# An antibody interface built around an arginine

An arginine sat in a loop just beyond one of the target's helices, with both chains of an antibody gathered around it. The target was a WYL domain-containing protein from a Chloroflexota bacterium, possibly a single domain of it, and the binder was an antibody Fv. All structures and binding outcomes here were computed, and none was measured.

Target sequence: MPTIRSKADYEYCLLEILRDARGRVSRVQVYRDFERRYYSSVGGEERTGSSHGGTGPPKWQRGLDDAARRLIINRKVYAPDEDSLEIV

Starting design: VH: QVQLVQSGAEVKETGESLNISCKVSGNTSKYNAISWVRQMPGNGLEWMGRIDLEDSYTNYRPSFQGHVTISADKSTSTAYLQWRSLKASDTAMYYCARESVKDIGGRLTLTPIKIWGQGTMVTVSS VL: EIVMTQSPLTLPVTPGAPASISCRSSQSVQTSSGKYLLDWYLQKPGQSPQLLIYLVSNRFSGVPDRFSGSGSGTDFTLKISRVEAEDVGVYYCMQNLRTDDFGQGTRLEIK

The predicted pose of the binder on its target:
């Protein structure tokens, strides 16, 4: 797996997680599955916190959140409830 | 309050080019898409295509692909519908419609919901 | 692309009477979780379309409760329990699973 850092990288990873889940997946479970499958491929900068000073949630969580929103707009993913995702 | 304001009515001749616009104002959502919808005189609504305002990723209904160009300017939150060469059959009302998704940290939209502009009437005479 | 077929295409109704509009899809509009991505819009004379119902049966904010939606599979229905003069216009079903596809419209008229 090449280094994960681009918008396309996060979209690919998210779609793989959702496709394999065969149903509704919570955001927390998406983060856990991503970490389990892909963390060794996450670039060093993407592992640092997303807030000023490098604190807060890791940047790769923000990358997945942004990917989810783009995929919902483009009809590849939808949100069956406020905290869950599912492949279309 | 979100508003979509479309450019004014156009009276054109066949063979001329045209660019009409749809500006989104009052929007607080980061993730938006704009659809263009055609309504020919006396007829129903036809979805033409959609553009993601964030990265300009564009989907066309196949029957419109190659016949119109949908584009966007992210800095002004404006989408465009463009013809290189108008035909009389392009005479129609053209609506833009905005769909958005809230930040994942907030509530997600279960389905994209369209908010519509006022329409742009395009009349093409031969 | 999914063909959405509405019936009737013209629906004359006496004020106060119920109305029913049918919408049929050429193929499934169902997500993998079983939700149907089927919406209803009203275009009043001289106006832009406005949302009435989303996800088959959910009324949009401000829509009177005399409007209701139902259906499953490929068959969906919009009902108006008591038609009022302000309900005049063209009603469209729409699916947005992949592309956005509108029905041909049903023109509601007061007799």
């Amino acid at each position: 797996m090449p280094t994960i850092r681009s918008k396309a990288d996060y979209e690919y990873c998210l779609l793989e997680i959702l496709r394999d889940a065969r149903g509704r997946v919570s955001r927390v479970q998406v983060y856990r599955d991503f970490e389990r499958r892909y963390y060794s491929s996450v670039g060093g900068e993407e592992r640092t916190g997303s807030s000023h000073g490098g604190t807060g949630p890791p940047k790769w969580q923000r990358g997945l959140d942004d990917a989810a929103r783009r995929l919902i707009i483009n009809r590849k993913v939808y949100a069956p409830d406020e905290d869950s995702l599912e492949i279309v | 309050q979100v508003q979509l304001v479309q450019s004014g009515a156009e009276v054109k001749e066949t063979g001329e080019s045209l660019n009409i616009s749809c500006k989104v104002s009052g929007n607080t959502s980061k993730y938006n898409a704009i659809s263009w919808v055609r309504q020919m005189p006396g007829n129903g609504l036809e979805w033409m295509g959609r553009i993601d305002l964030e990265d300009s990723y564009t989907n066309y209904r196949p029957s419109f692909q190659g016949h119109v160009t949908i584009s966007a300017d992210k800095s002004t939150s404006t989408a465009y519908l463009q013809w290189r060469s108008l035909k009389a059959s392009d005479t129609a009302m053209y609506y833009c419609a905005r769909e958005s998704v809230k930040d994942i940290g907030g509530r997600l939209t279960l389905t994209p919901i369209k908010i519509w502009g006022q329409g742009t009437m395009v009349t093409v005479s031969s | 692309e999914i063909v959405m077929t509405q019936s009737p295409l013209t629906l004359p109704v006496t004020p106060g009477a119920p109305a029913s509009i049918s919408c049929r899809s050429s193929q499934s509009v169902q997500t993998s979780s079983g939700k149907y991505l089927l919406d209803w819009y009203l275009q009043k004379p001289g106006q832009s379309p406005q949302l009435l119902i989303y996800l088959v049966s959910n009324r949009f904010s401000g829509v009177p409760d005399r409007f209701s939606g139902s259906g499953s599979g490929t068959d969906f229905t919009l009902k108006i329990s008591r038609v009022e003069a302000e309900d005049v216009g063209v009603y469209y079903c729409m699916q947005n699973l992949r592309t956005d596809d509108f029905g041909q419209g049903t023109r509601l008229e007061i007799k």

Binder residues carry HC for the heavy chain or LC for the light chain, and unlabelled residues belong to the target. Numbering runs sequentially along each chain and follows no antibody scheme.

That arginine, Arg75, began with salt bridges to HC Glu99 and LC Asp100. The heavy chain also covered the helix bearing Arg69 and Ile73, while the light chain met the loop from Tyr78 to Val88. Each round mutated the current lead, initially the starting design, and was compared with it.

## Around Tyr78 and Arg75

Round 1 tried LC Thr31Asp, and the variant's predicted hold on the target was looser than the current lead's. The threonine, in CDR-L1, had rested against Tyr78 and hydrogen-bonded to it. The variant could not be placed with confidence, but a negative charge may have been unwelcome beside that ring and the acidic Glu86.

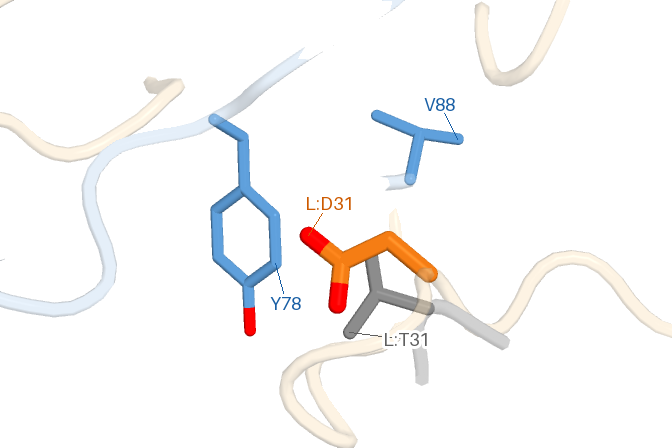
LC Thr31Asp near Tyr78 and Val88, overlaid on the earlier pose, with the old side chain gray, the new one orange and target residues blue. Each close-up shows one of several predicted models, with close polar atoms joined by dashes; some don't hold up in repeat predictions, and the text doesn't count them.

With HC Asp55Pro and LC Ser33Ile in place for round 2, the target was predicted to be engaged less well. HC Asp55, in CDR-H2, had only brushed Lys7 and Arg70, while LC Ser33 had hydrogen-bonded to Tyr78 and, through a backbone bond, to Glu86. No reliable pose emerged. Proline restricts a loop and isoleucine lacks a hydroxyl, so either could have been responsible.

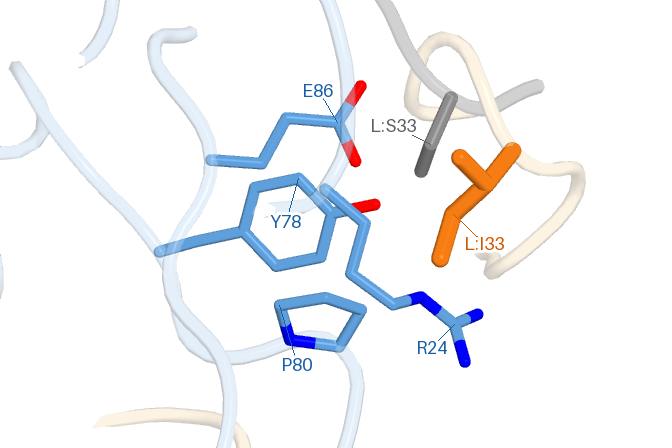
LC Ser33Ile with Arg24, Tyr78, Pro80 and Glu86.

Introducing HC Arg50Gln and LC Ser33Tyr in round 3 gave looser modelled binding. HC Arg50, in CDR-H2, had lain against Arg75 despite their shared charge. Glutamine removed that charge and shortened the side chain, while tyrosine put a large ring where a small serine had bonded to Tyr78. The pose was uncertain, and the two effects could not be separated.

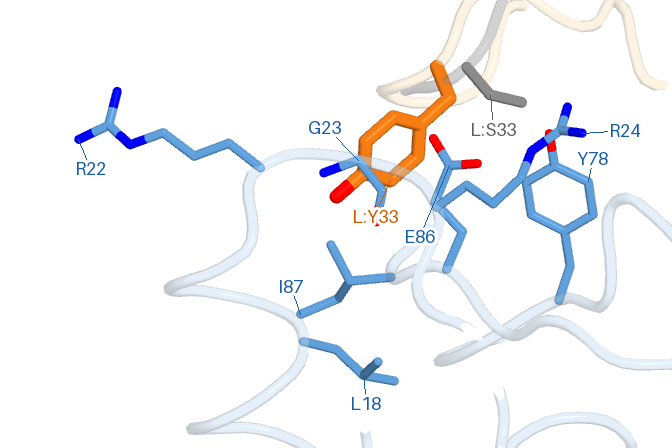
LC Ser33Tyr overlaid on the earlier pose, near Arg24, Tyr78, Glu86 and Ile87.

The bottom line on round 4's HC Arg50Lys was poorer predicted binding. Lysine kept the positive charge, yet no dependable pose replaced the old contact with Arg75. The flat guanidinium groups of arginines can stack together, so shape may have mattered here in a way that neither lysine nor glutamine could reproduce.

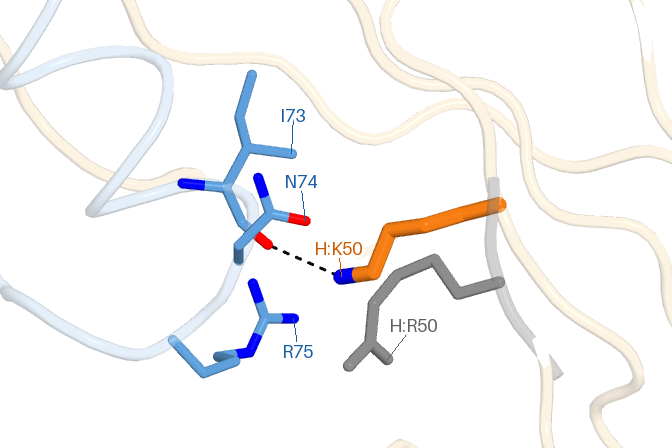
HC Arg50Lys beside Ile73, Asn74 and Arg75.

In round 5, HC Glu99Arg weakened computed binding. This CDR-H3 glutamate had formed a salt bridge with Arg75, and the variant had no trustworthy placement. Reversing the charge probably turned attraction into repulsion, in a spot where HC Arg50 and HC Lys114 already supplied positive charge.

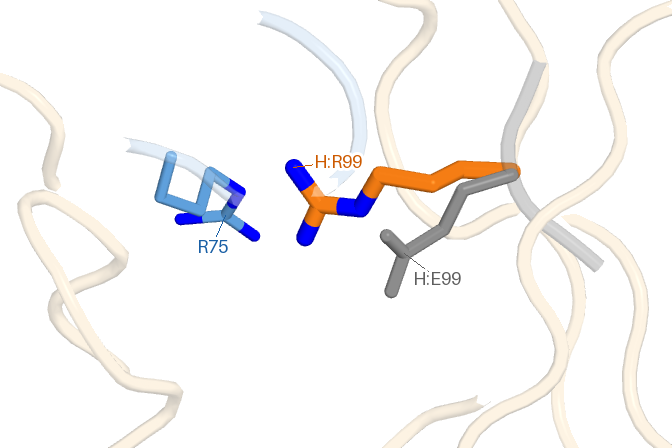
HC Glu99Arg next to Arg75.

## CDR-H3 and its neighbours

Round 6 paired HC Ser100Arg with LC Ser33Met and left predicted affinity about where it was. HC position 100 only grazed Ile73 with either side chain. The methionine gave up the serine's bonds to Tyr78 and Glu86 and settled against Arg24 and Pro80, suggesting that a flexible chain could trade polar contacts for packing. The current lead stayed.

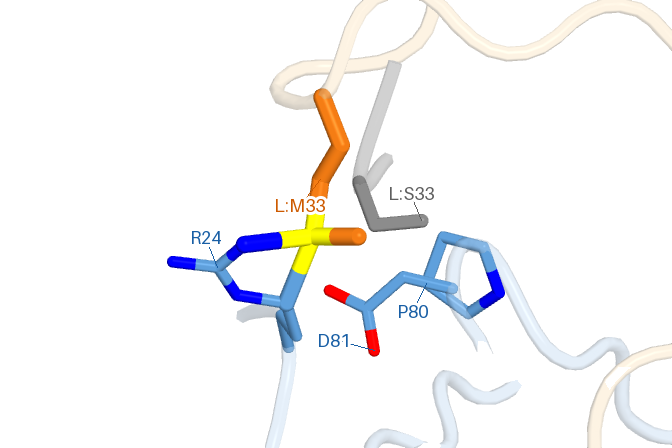
LC Ser33Met with Arg24, Pro80 and Asp81, the old binder overlaid on the new pose.

Judged against the current lead, round 7's HC Leu110Ile variant had neither a firmer nor a looser predicted hold. Leucine had touched Pro80 and Asp81, whereas isoleucine leaned on Ile72. Elsewhere, HC Asp55 gained a salt bridge to Arg69 and HC Tyr31 lost its hydrogen bond to Asp66. The changes seemed to balance, and the mutation was not kept.

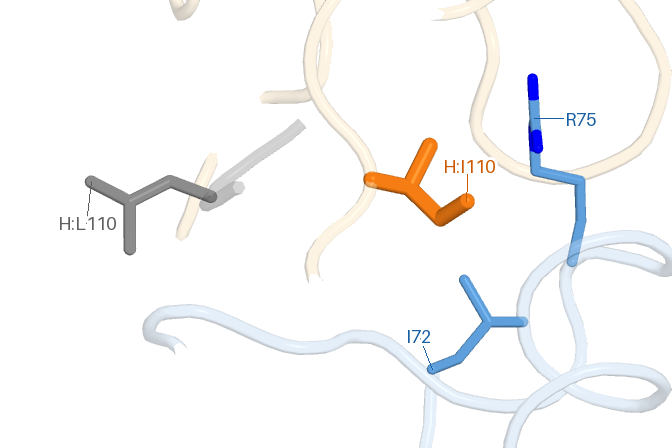
HC Leu110Ile with Ile72 and Arg75, the old binder overlaid on the new pose.

With HC Val101Pro and HC Arg107Lys in round 8, the modelled target was engaged about as well as before. The valine had covered Ile72 and Ile73, and the arginine had formed a salt bridge with Glu82. Neither replacement kept a lasting contact, so those interactions were apparently dispensable or offset, perhaps by a new bridge from HC Asp55 to Arg69. Neither mutation went forward.

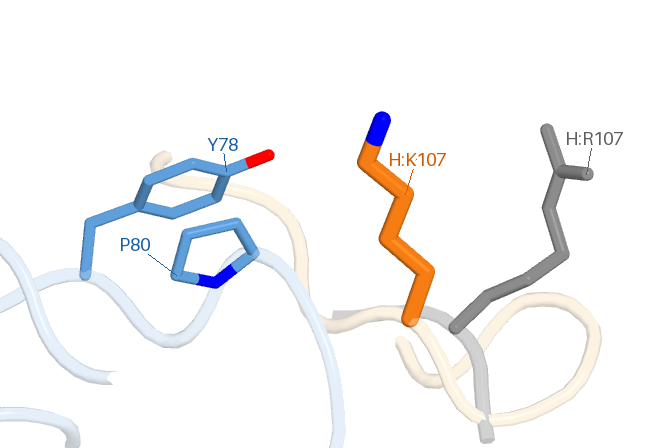
HC Arg107Lys with Tyr78 and Pro80, the old binder overlaid on the new pose.

## CDR-L1 and the edge of the helix

Introducing LC Ser32Leu in round 9 brought tighter predicted binding. Serine had hydrogen-bonded to Glu86 and the backbone of Ile87. Leucine held Glu86 through a backbone hydrogen bond and nestled against Ile87, which suggested that a hydrophobic partner suited that isoleucine better than a hydroxyl did. Heavy-chain contacts shifted too, with HC Leu110 reaching Ile72 and HC Tyr31 releasing Asp66. This variant became the current lead.

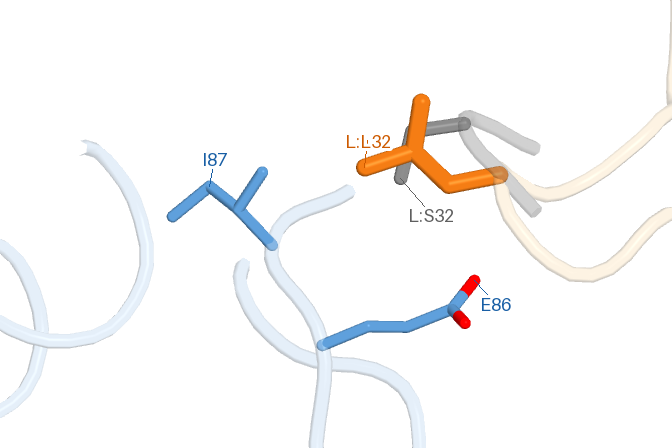
LC Ser32Leu beside Glu86 and Ile87.

For round 10's HC Tyr31Phe and HC Arg107Gly, the bottom line was essentially unchanged predicted binding. Either ring at HC position 31, in CDR-H1, lay against Arg69. Glycine surrendered the bridge to Glu82 and merely skimmed Arg27, a further hint that this bridge contributed little. The pair was not adopted.

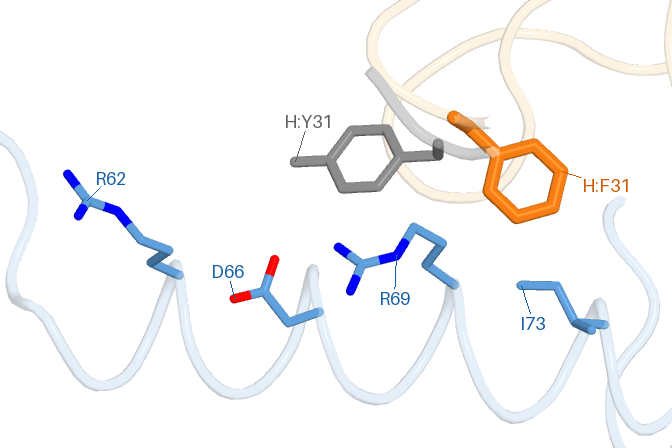
HC Tyr31Phe among Arg62, Asp66, Arg69 and Ile73.

LC Leu37Phe, in round 11, weakened modelled binding. Leucine had fitted against Tyr78, but the larger phenylalanine hardly reached it. LC Ser33 also exchanged a hydrogen bond to Glu86 for one to Tyr78, and HC Leu110 left Ile72. The rigid ring may have fitted poorly and nudged its neighbours.

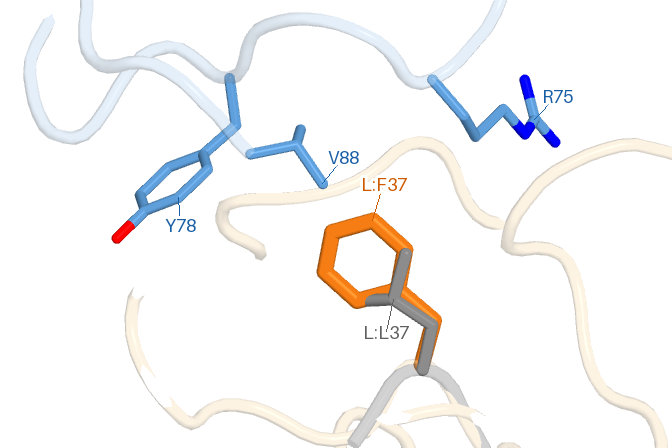
LC Leu37Phe with Arg75, Tyr78 and Val88, the old binder overlaid on the new pose.

Round 12 combined HC Glu54Leu with LC Thr31Leu and sharply reduced predicted affinity. The glutamate had lain against Arg69 and the threonine against Tyr78, and the variant yielded no convincing pose. Losing an acid beside an arginine could have hurt, as could replacing a threonine for which aspartate had already been a poor substitute.

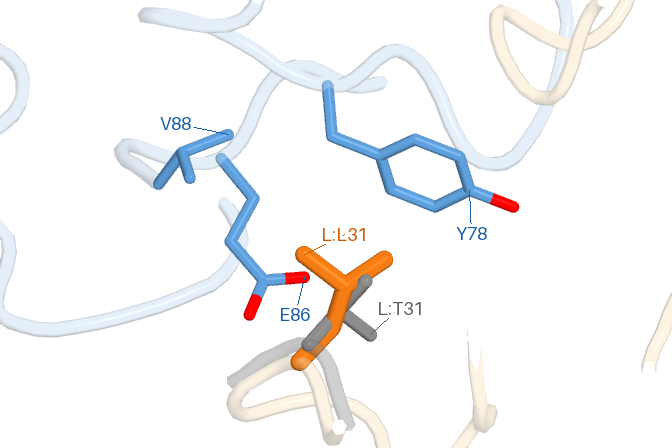
LC Thr31Leu near Tyr78, Glu86 and Val88.

Against the current lead, round 13's variant with LC Leu32Ser and LC Asn96Ala had a far looser predicted hold. The restored serine made only glancing contact with Glu86 and Ile87, undoing round 9's packing. In CDR-L3, alanine preserved the asparagine's backbone hydrogen bond to Arg75. The reversion probably explained part of the drop, though the asparagine side chain may also have supported its loop.

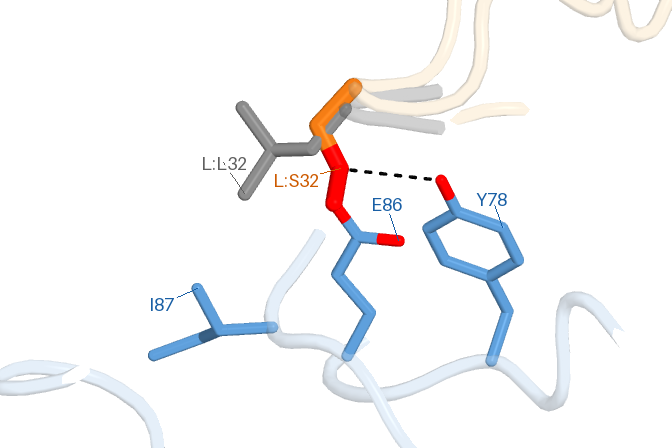
LC Leu32Ser with Tyr78, Glu86 and Ile87.

## CDR-H2 and the rim of the site

With HC Asn32Val and HC Tyr57Glu in round 14, the target was predicted to be engaged better. HC position 32 went from no stable contact to a light touch on Ile73. Glutamate kept the tyrosine's contact with Asn74 and added a salt bridge to Lys76, while HC Tyr31 regained Asp66 and reached Arg70. The new charge pair was a plausible cause, but this round could not divide the credit. Both mutations joined the current lead.

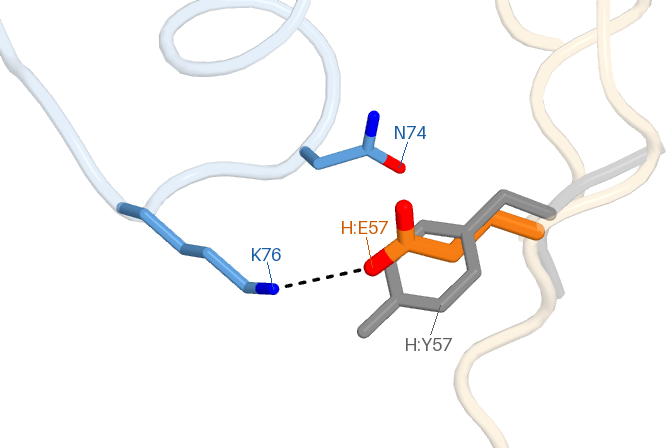
HC Tyr57Glu with Asn74 and Lys76, the old binder overlaid on the new pose.

Introducing LC Lys35Tyr in round 15 produced much looser computed binding. Both side chains lay against Tyr78 and Pro80, so local contacts did not explain the drop. Farther away, HC Asp52 and HC Glu57 lost contacts with Asn74 while other contacts formed, hinting that the ring had shifted the whole binder.

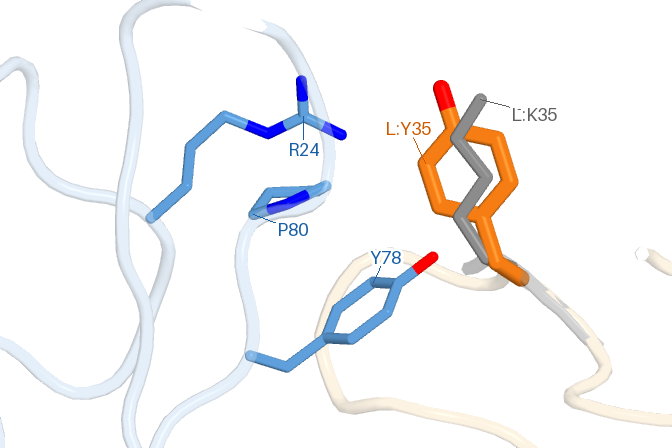
LC Lys35Tyr near Arg24, Tyr78 and Pro80.

The verdict on HC Thr109Ile in round 16 was little change in predicted binding. Threonine had touched Ala79 and Asp81, and isoleucine touched Asp81 and Glu82. That acidic surface probably offered little reward for extra hydrophobicity, and the threonine stayed.

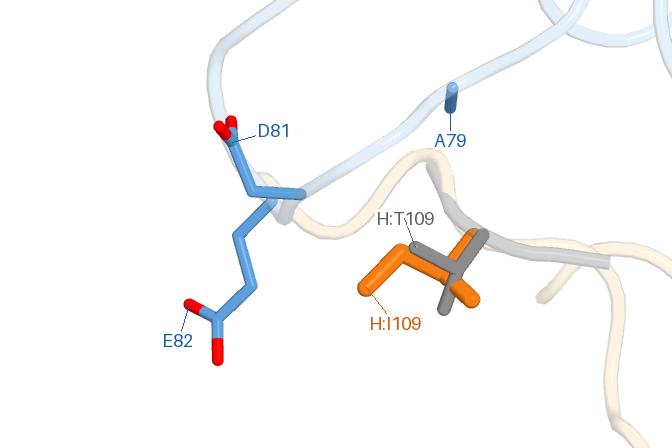
HC Thr109Ile beside Ala79, Asp81 and Glu82.

In round 17, HC Asp55Glu strengthened modelled binding. Aspartate had scarcely reached Arg70, whereas glutamate lay against it and formed a salt bridge with Lys7. One extra methylene apparently carried the same charge within range of a partner. The variant became the current lead.

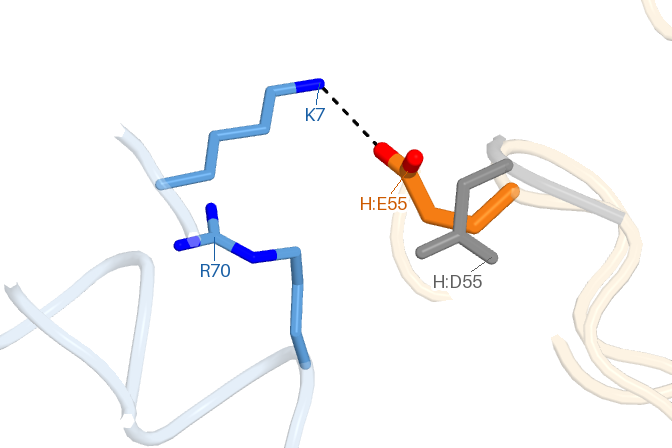
HC Asp55Glu with Lys7 and Arg70.

Round 18's HC Glu57Phe greatly lowered predicted affinity. Phenylalanine touched Asn74, as the original tyrosine had, but could not keep the salt bridge to Lys76. HC Tyr31 and HC Asp52 also lost hydrogen bonds, and new bridges from HC Glu55 to Arg69 and Arg70 did not compensate. This single change supported the inference that HC position 57 was better served by an acid than by a ring.

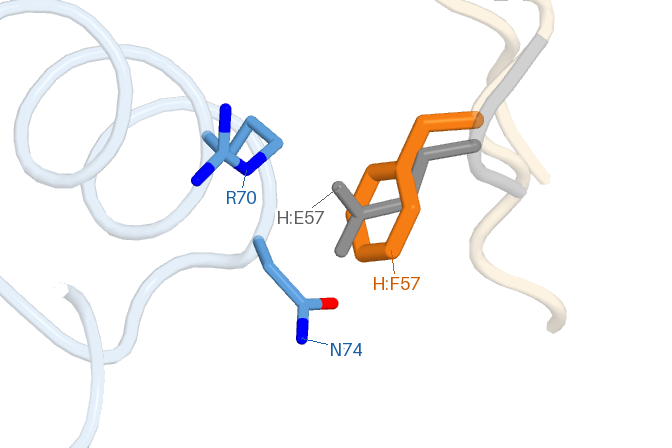
HC Glu57Phe with Arg70 and Asn74, the old binder overlaid on the new pose.

## The interface as a whole

The best design came from round 17 and carried LC Ser32Leu, HC Asn32Val, HC Tyr57Glu and HC Asp55Glu. It was predicted to bind far better than the starting design, with a confidently modelled interface.

Final design: VH: QVQLVQSGAEVKETGESLNISCKVSGNTSKYVAISWVRQMPGNGLEWMGRIDLEESETNYRPSFQGHVTISADKSTSTAYLQWRSLKASDTAMYYCARESVKDIGGRLTLTPIKIWGQGTMVTVSS VL: EIVMTQSPLTLPVTPGAPASISCRSSQSVQTLSGKYLLDWYLQKPGQSPQLLIYLVSNRFSGVPDRFSGSGSGTDFTLKISRVEAEDVGVYYCMQNLRTDDFGQGTRLEIK

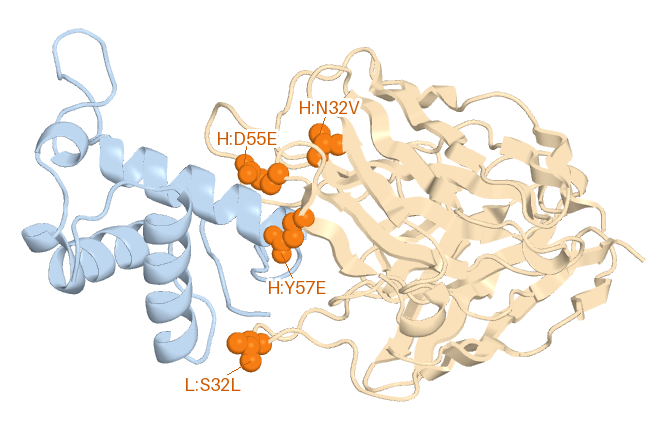
The final complex, with the target pale blue, the binder pale orange and side chains that differ from the start as orange spheres.

The predictions favored acids facing the target's basic residues: HC Glu99 at Arg75, alongside the untested LC Asp100, HC Glu57 at Lys76, and HC Glu55 reaching Lys7. The exception was HC Arg50, where arginine beside Arg75 did better than lysine. On the light chain, they favored hydrophobic LC Leu32 against Ile87, with LC Thr31, LC Lys35 and LC Leu37 retained around Tyr78.

Several CDR-H3 positions, including HC 107, 109 and 110, accepted the substitutions tried without gain. What the predictions disfavored was a positive charge at HC 99, an acid at LC 31, and aromatic rings at LC 35, LC 37 or HC 57.